Substitutions in a minibinder against a FAS1-like dehydratase domain

The target is a FAS1-like dehydratase domain-containing protein from Pseudomonadota.

Target sequence: MNATPTPAELSDAEVERFLAGMVGPAGRPERMAIEAGAARRMALALDNHDPVHYDREVALSRGYRGVVAPWPLLWLVYFTCNDPDVHHDFPFGKALVHGQDGYEFFEPMIVGDVVTMRMEIVEARLKHGKSGRLGQIVERRSFVNQYGQLCANLTTTLFRR

Starting binder sequence: AYKIDVDYGDDYGYSFKLKDDFPPDAADLLLFAALNKDTKEDPLELMDKIESIEVEREDNRVTYTATFGGKTLELEVDEDDDDTTATIKV

A model of the two together, with the target as the first chain:
Amino acid sequence: MNATPTPAELSDAEVERFLAGMVGPAGRPERMAIEAGAARRMALALDNHDPVHYDREVALSRGYRGVVAPWPLLWLVYFTCNDPDVHHDFPFGKALVHGQDGYEFFEPMIVGDVVTMRMEIVEARLKHGKSGRLGQIVERRSFVNQYGQLCANLTTTLFRR
Amino acid sequence: AYKIDVDYGDDYGYSFKLKDDFPPDAADLLLFAALNKDTKEDPLELMDKIESIEVEREDNRVTYTATFGGKTLELEVDEDDDDTTATIKV
Repeated sequence: MNATPTPAELSDAEVERFLAGMVGPAGRPERMAIEAGAARRMALALDNHDPVHYDREVALSRGYRGVVAPWPLLWLVYFTCNDPDVHHDFPFGKALVHGQDGYEFFEPMIVGDVVTMRMEIVEARLKHGKSGRLGQIVERRSFVNQYGQLCANLTTTLFRR
Repeated sequence: AYKIDVDYGDDYGYSFKLKDDFPPDAADLLLFAALNKDTKEDPLELMDKIESIEVEREDNRVTYTATFGGKTLELEVDEDDDDTTATIKV
């Protein structure tokens, strides 16, 4: 375990300064290839039978560049690309509460694309709750294809205590 | 661009606000996100645990019922003239 001070050892001002220092790009950008098998398995598991997710000729006839990955595949990109060590130096304890997700969708992910995820902490604030101090962390992840086109943004609000 | 906001709330249930046009497969994303919220499992492994998803459509409501590892999860998506909301029943 890292020698990080416990929350009880830090003043509010010290915690606020640490949180402020967290804001900005975090983790390393990583990428994932959008594979036909993963897209197909996701669509089938979710009972999504839209042929745009299976049939290239249908997808092309609808104006797409190829077979469209269903949007839930975004979570596979997240799981593959996310750096779990970004938070291990956090001054609060081990509890994590997932508060909100905000999604923005732009260009579809197409089978054969290579999607790069980048992550940024856009806000980190000290809050006082019923059970004591907690850190509110707002993370924003961008998902960009090999052509530089933005596919999606995911904004996640987390609480650490 | 389509925007979806999901508020996970507390232990009673979750509600979703859909601010723009709802894309065809965004309901799948909402259901998948709800199933994945508490486990943080590899999505490929999670997909292997989904046994069935049933869809019931009414005028202003779509209900997704997922069977997952012997459990049942319901996601209700309500749409009206001004807004679309989604609620997970636990």

Nothing here is measured in the laboratory: every structure is predicted, and every effect is judged by computation from the modelled interface.

Candidate 1 makes the substitutions Y2→Q, I4→S and D7→A in the binder's first strand, and its predicted affinity is lower than that of the starting design. Y2 and I4 originally form backbone hydrogen bonds with target F105 and Y103, respectively, and pack against those rings. Q2 and S4 keep no steady contact, the pose shifts, and binder V6 loses its backbone bond to target D101. The polar replacements may cover the aromatic surface too poorly to keep the strands paired. The starting design remains the current lead.

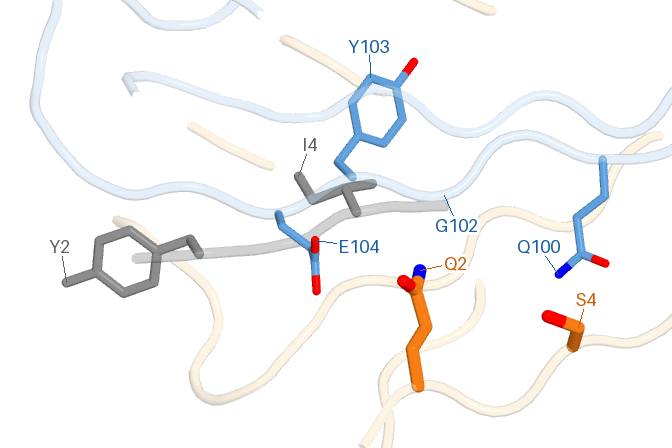
I4→S and Y2→Q near target Q100, G102, Y103 and E104, with the old binder laid onto the new pose, old side chains gray, new ones orange and target residues blue. Each close-up shows one of several predicted models, with close polar atoms joined by dashes; only those that persist from model to model count as bonds in the text.

Candidate 2 combines L29→Y, N36→H, M47→H and I53→Y. The set is predicted to destabilize the complex severely and is dropped. In the current lead, L29 of the first helix sits among target W71, P72, Y103 and F105, while M47 lies against target M42 and A45, and I53 against target L46. Bulky or polar rings may fit these nonpolar sites badly, but no reliable pose emerges to show which is at fault.

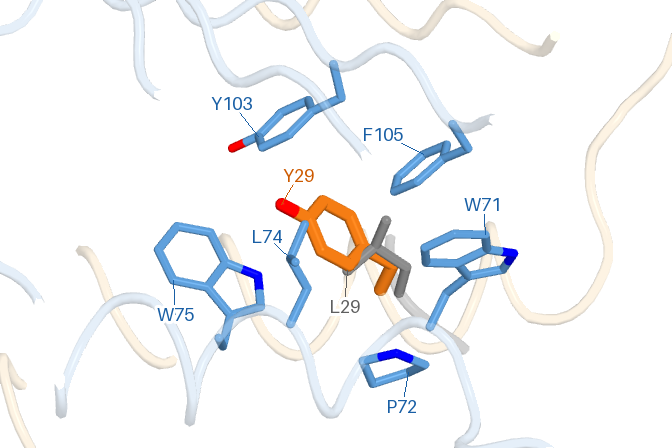
L29→Y with target W71, P72, L74, W75, Y103 and F105.

With F32→M, N36→P and P43→E, candidate 3 is strongly disfavored by the calculation and is also discarded. The binder can no longer be placed with confidence. F32 had rested on target M42, L46, P72 and W75, and P43 on target W75, L76 and F79. Plausible costs include losing a broad aromatic face, putting a charge against hydrophobic residues, and disturbing the first helix with proline.

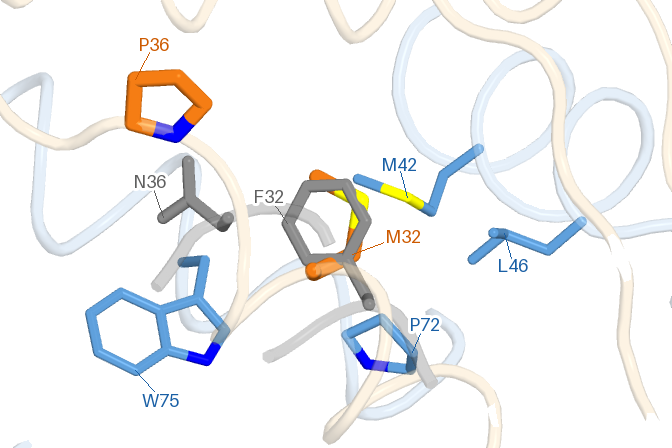
F32→M and N36→P with target M42, L46, P72 and W75.

Candidate 4 carries Y8→K and A33→G, and predicted binding is essentially unchanged. Y8 lies along target H98 through D101, hydrogen-bonding to the G99 backbone and to D101, whereas K8 makes no lasting contact. Position 33 only grazes the target in either form. New contacts from binder L29 to target L74 and W75 may compensate, or Y8 may matter less than its contacts suggest. The current lead is kept.

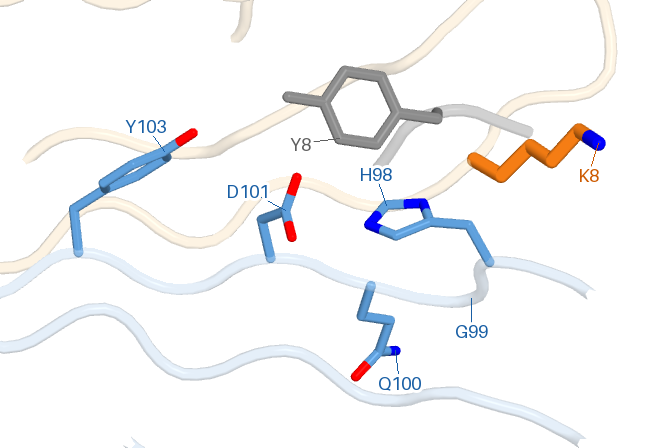
Y8→K with target H98, G99, Q100, D101 and Y103.

Candidate 5 introduces A1→P, Y2→T and D25→Q. Predicted affinity is higher, and this becomes the current lead. The partners hardly change: P1 still meets target F106, T2 keeps both the backbone bond and the packing with target F105, and Q25 stays against target W71. Threonine suits a strand, and neutral glutamine may sit beside tryptophan more comfortably than aspartate, but the contacts do not establish the source of the gain.

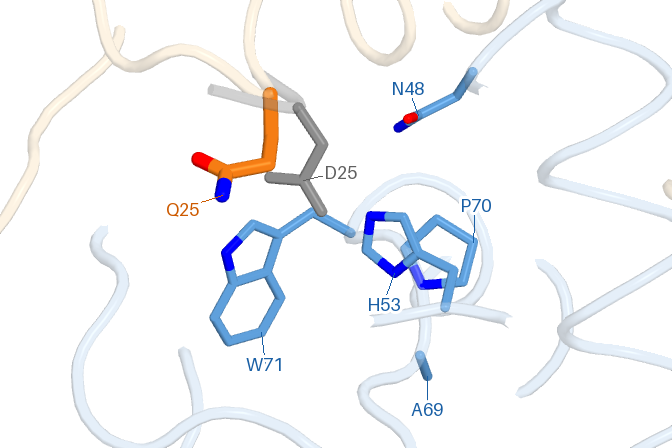
D25→Q with target N48, H53, A69, P70 and W71.

In candidate 6, D28→L and L29→V alter neighboring residues of the first helix. Predicted binding is sharply reduced, with no dependable pose, and the pair is rejected. D28 had hydrogen-bonded to target N48 while touching L46 and P72, and L29 had packed against target P72, Y103 and F105. Valine preserves nonpolar character, but leucine cannot replace the aspartate's hydrogen bond, making D28→L the likelier cause.

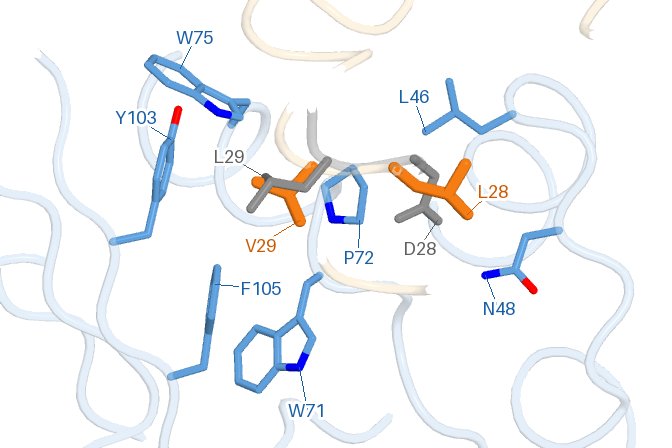
L29→V and D28→L with target L46, N48, W71, P72, W75, Y103 and F105.

Candidate 7 brings in P1→Y, T2→W, D48→W and I50→W. The calculation heavily disfavors it, so the current lead stands. D48→W removes the carboxylate that forms a salt bridge with target R41. The other rings replace smaller residues lying against target F106, F105 and A45. Crowding and the lost charge pair could both contribute, though the pose is too uncertain to tell.

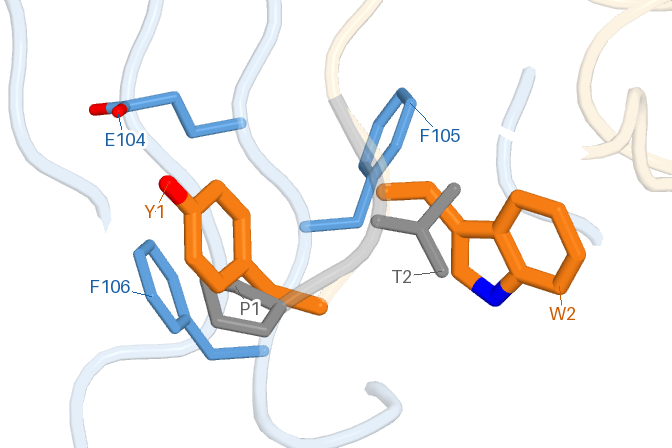
T2→W and P1→Y with target E104, F105 and F106.

For candidate 8, with I4→V, L29→F, N36→Q and I50→T, predicted affinity is far lower, and nothing is carried forward. No credible pose is obtained. V4 offers less surface to target Y103, and T50 brings a hydroxyl to the nonpolar contact with target A45. As in candidate 2, position 29 receives an aromatic ring, which hints at limited room between target P72, Y103 and F105 without isolating that effect.

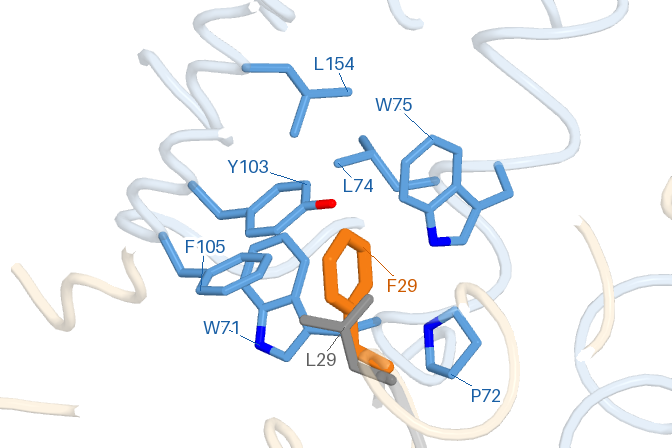
L29→F with target W71, P72, L74, W75, Y103, F105 and L154.

Candidate 9 joins F32→M and P43→E with D48→E. It is predicted to destabilize the complex greatly, again lacks a reliable pose, and is set aside. Glutamate at 48 could in principle still pair with target R41. Suspicion therefore falls on the two substitutions shared with candidate 3, which alter the packing around target W75, L76 and F79. The proline at 36 is evidently not required for such a loss.

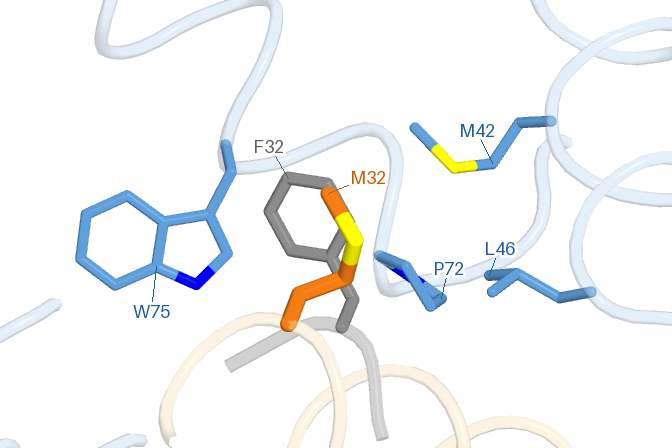
F32→M with target M42, L46, P72 and W75.

Candidate 10 pairs K37→Y with P43→V, and predicted binding is reduced. K37 only brushes target H98, while Y37 packs against target W75 and F79, and V43 retains the proline's contacts with target L76 and F79. However, binder D42 loses target F79 and binder M47 loses target A45. The added contacts may come at the price of unsettling the second helix, whose start suits proline. The current lead is retained.

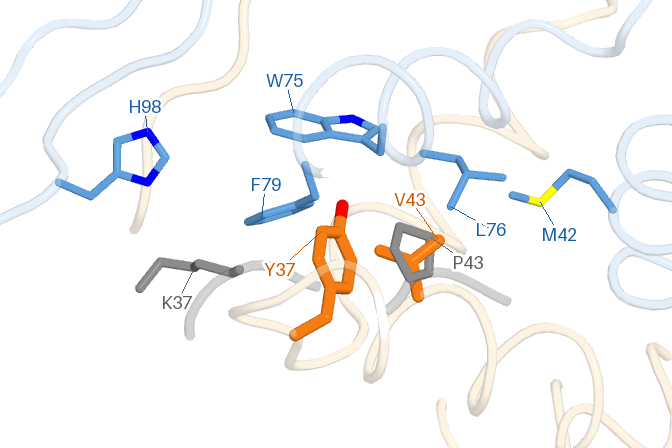
P43→V and K37→Y with target M42, W75, L76, F79 and H98.

Candidate 11 contains P1→H, Y8→R, L29→E and K40→D. It is strongly disfavored by the calculation and goes no further. With no trustworthy pose, the explanation rests on the old contacts. Position 8 accepted a basic residue in candidate 4, and K40 scarcely reaches target F79. The clearest mismatch is E29, which would bury a charge among target P72, Y103 and F105.

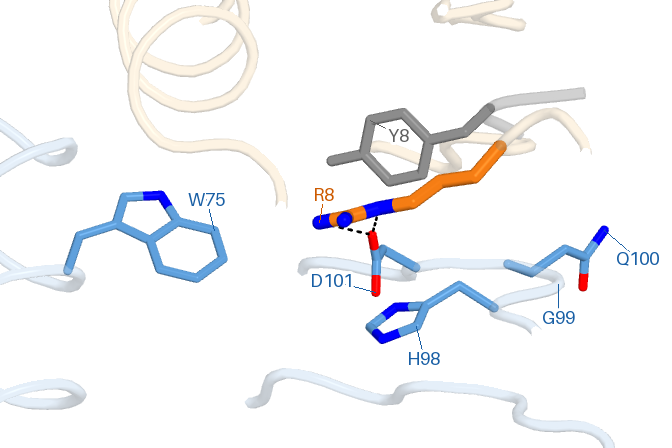
Y8→R with target W75, H98, G99, Q100 and D101.

Candidate 12 makes P24→K and L29→V. Together they are predicted to stabilize the complex, giving a new current lead. P24 had no steady contact, whereas K24 hydrogen-bonds to the backbone of target L46 and lies against target N48. V29 touches target W71 as well as P72, Y103 and F105, and binder Q25 gains a hydrogen bond to the W71 backbone. The added polar anchors may explain the gain. Valine is clearly tolerated here, which strengthens the case against D28→L in candidate 6.

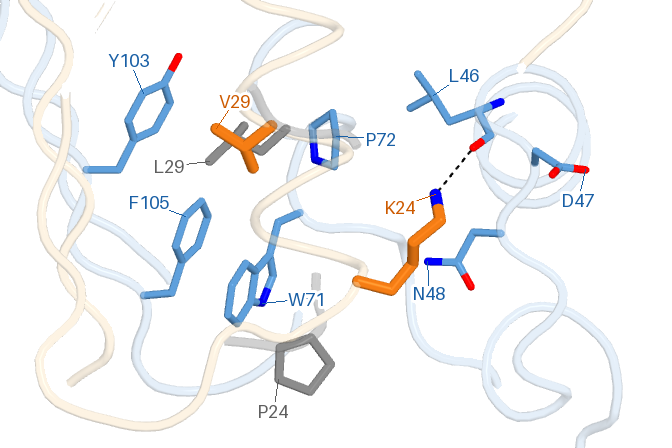
L29→V and P24→K with target L46, D47, N48, W71, P72, Y103 and F105.

With K3→R, V6→E, I50→M and I53→H, candidate 13 has much lower predicted affinity and is not adopted. Its placement is unresolved. Arginine could preserve the salt bridge from K3 to target E104, but E6 puts an acid where the binder backbone pairs with target D101, which may be repulsive. M50 and H53 also change the nonpolar cover over target A45 and L46.

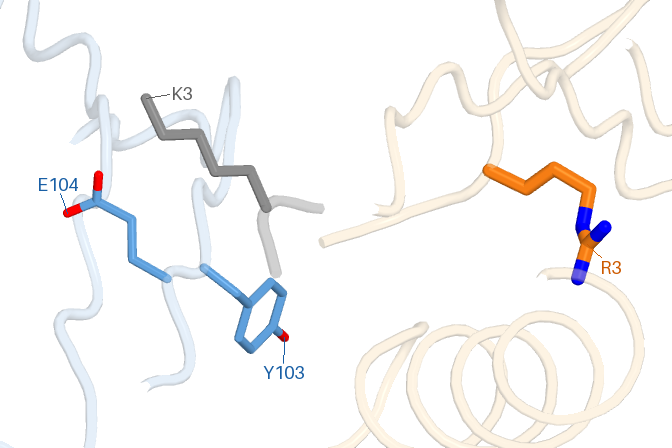
K3→R near target Y103 and E104, with the variant laid onto the earlier design's pose.

Candidate 14 applies T2→Y, Q25→D and L73→F, and predicted binding is greatly reduced. The first two restore starting residues. Y2 keeps the backbone bond to target F105 but lacks the threonine's contact with target W71. D25 still touches W71, yet loses the hydrogen bond to its backbone and the contact with target H53. This supports T2 and Q25, although F73, which has no steady target contact, could affect the binder's fold. The current lead is unchanged.

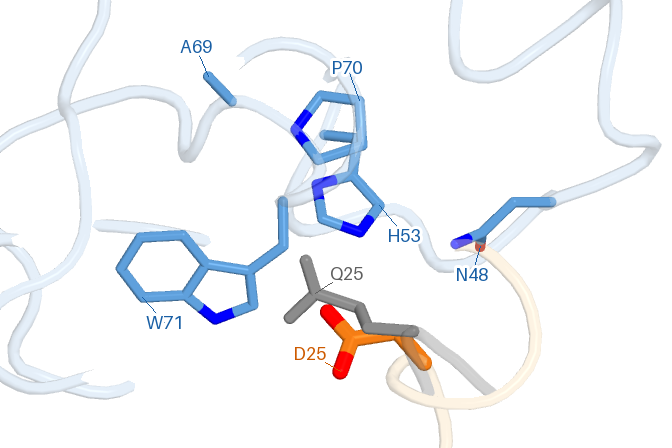
Q25→D with target N48, H53, A69, P70 and W71.

Candidate 15 comprises D5→E, F22→H, A33→T and A86→G. It is favored by the calculation and becomes the current lead. A33 only skims target Y103, while T33 hydrogen-bonds to it, a natural match between two hydroxyl-bearing residues. Position 5 remains marginal to target D101 and G102, positions 22 and 86 make no steady contact, and binder D7 loses target Q100. The new bond is the most visible explanation, but it is not tested alone.

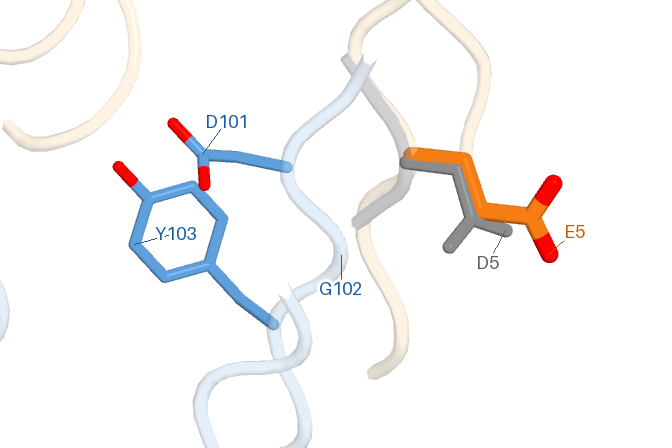
D5→E with target D101, G102 and Y103.

Candidate 16, with A26→L and D42→K, is predicted to destabilize the complex and is passed over. Position 26 trades a glancing contact with target W71 for one with F105, and K42 touches target F79 as D42 did. Elsewhere, binder T2 loses target W71 and binder Q25 loses target H53. The larger leucine may disturb that region, and lysine may suit the start of the second helix less well than aspartate.

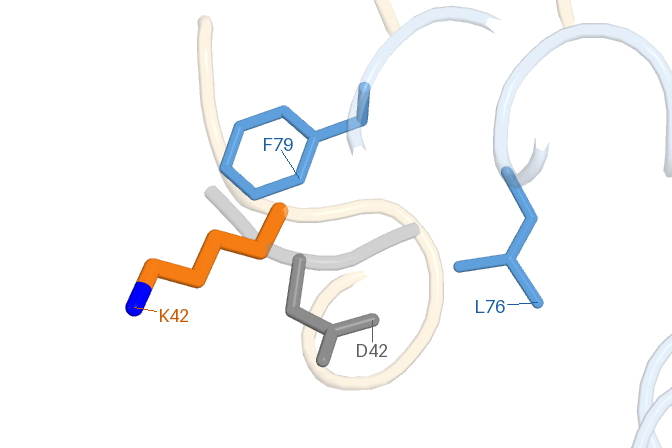
D42→K with target L76 and F79.

Candidate 17 makes the conservative substitutions I4→L, I53→V and V62→I. Predicted affinity is far lower. L4 keeps the backbone bond and packing with target Y103, V53 still meets target L46 and D47, and position 62 has no steady target contact. However, binder T2 loses target W71, and binder Q25 loses both target H53 and its bond to the W71 backbone. Small packing changes may spread to this region, though the contacts do not fully explain so large a loss.

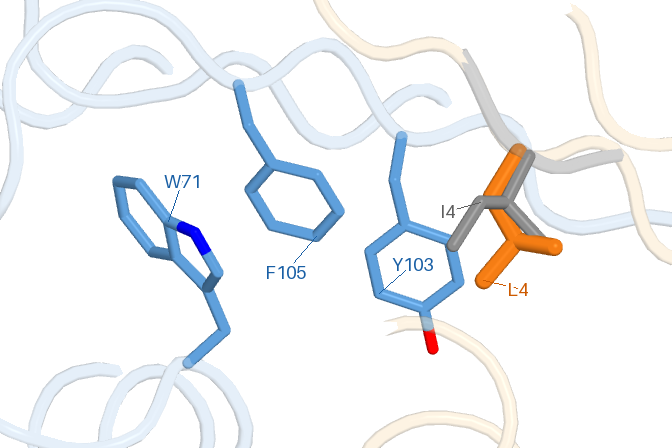
I4→L with target W71, Y103 and F105.

Candidate 15 is the best design overall, with a confidently modelled interface and much higher predicted affinity than the start. It carries A1→P, Y2→T, D5→E, F22→H, P24→K, D25→Q, L29→V, A33→T and A86→G.

Final binder sequence: PTKIEVDYGDDYGYSFKLKDDHPKQAADVLLFTALNKDTKEDPLELMDKIESIEVEREDNRVTYTATFGGKTLELEVDEDDDDTTGTIKV

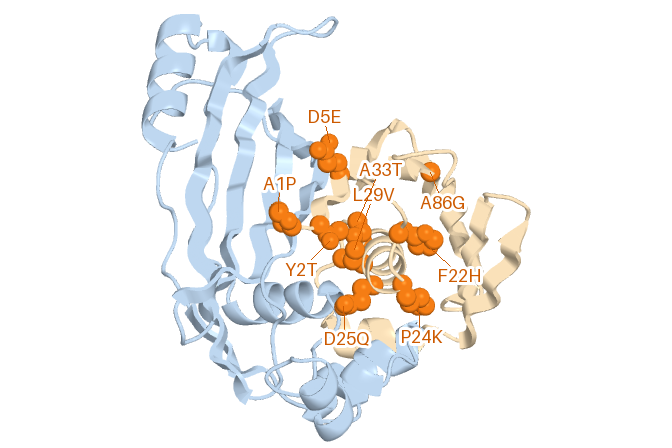
The whole final complex, with the target pale blue, the binder pale orange and side chains that differ from the start as orange spheres.

The predictions favor a binder whose first strand pairs through positions 2, 4 and 6 with target F105, Y103 and D101, with β-branched side chains at all three. On the first helix, they favor a compact aliphatic residue at 29 and phenylalanine at 32 against the hydrophobic surface around target P72. Polar binder residues border this patch: K24 bonds to the target L46 backbone, Q25 to the W71 backbone, D28 to N48 and T33 to Y103. The favored designs also keep P43, L44, M47, I50 and I53 as nonpolar cover for the target helices, and D48 opposite target R41. Position 8 appears more tolerant.

The calculations argue against acids at binder positions 6, 25, 29 and 43, aromatic rings at 29, leucine at 28, and changes that loosen the contacts around target W71. Because every candidate changes several residues, these preferences are inferences from combinations, and added contacts alone do not guarantee better predicted binding.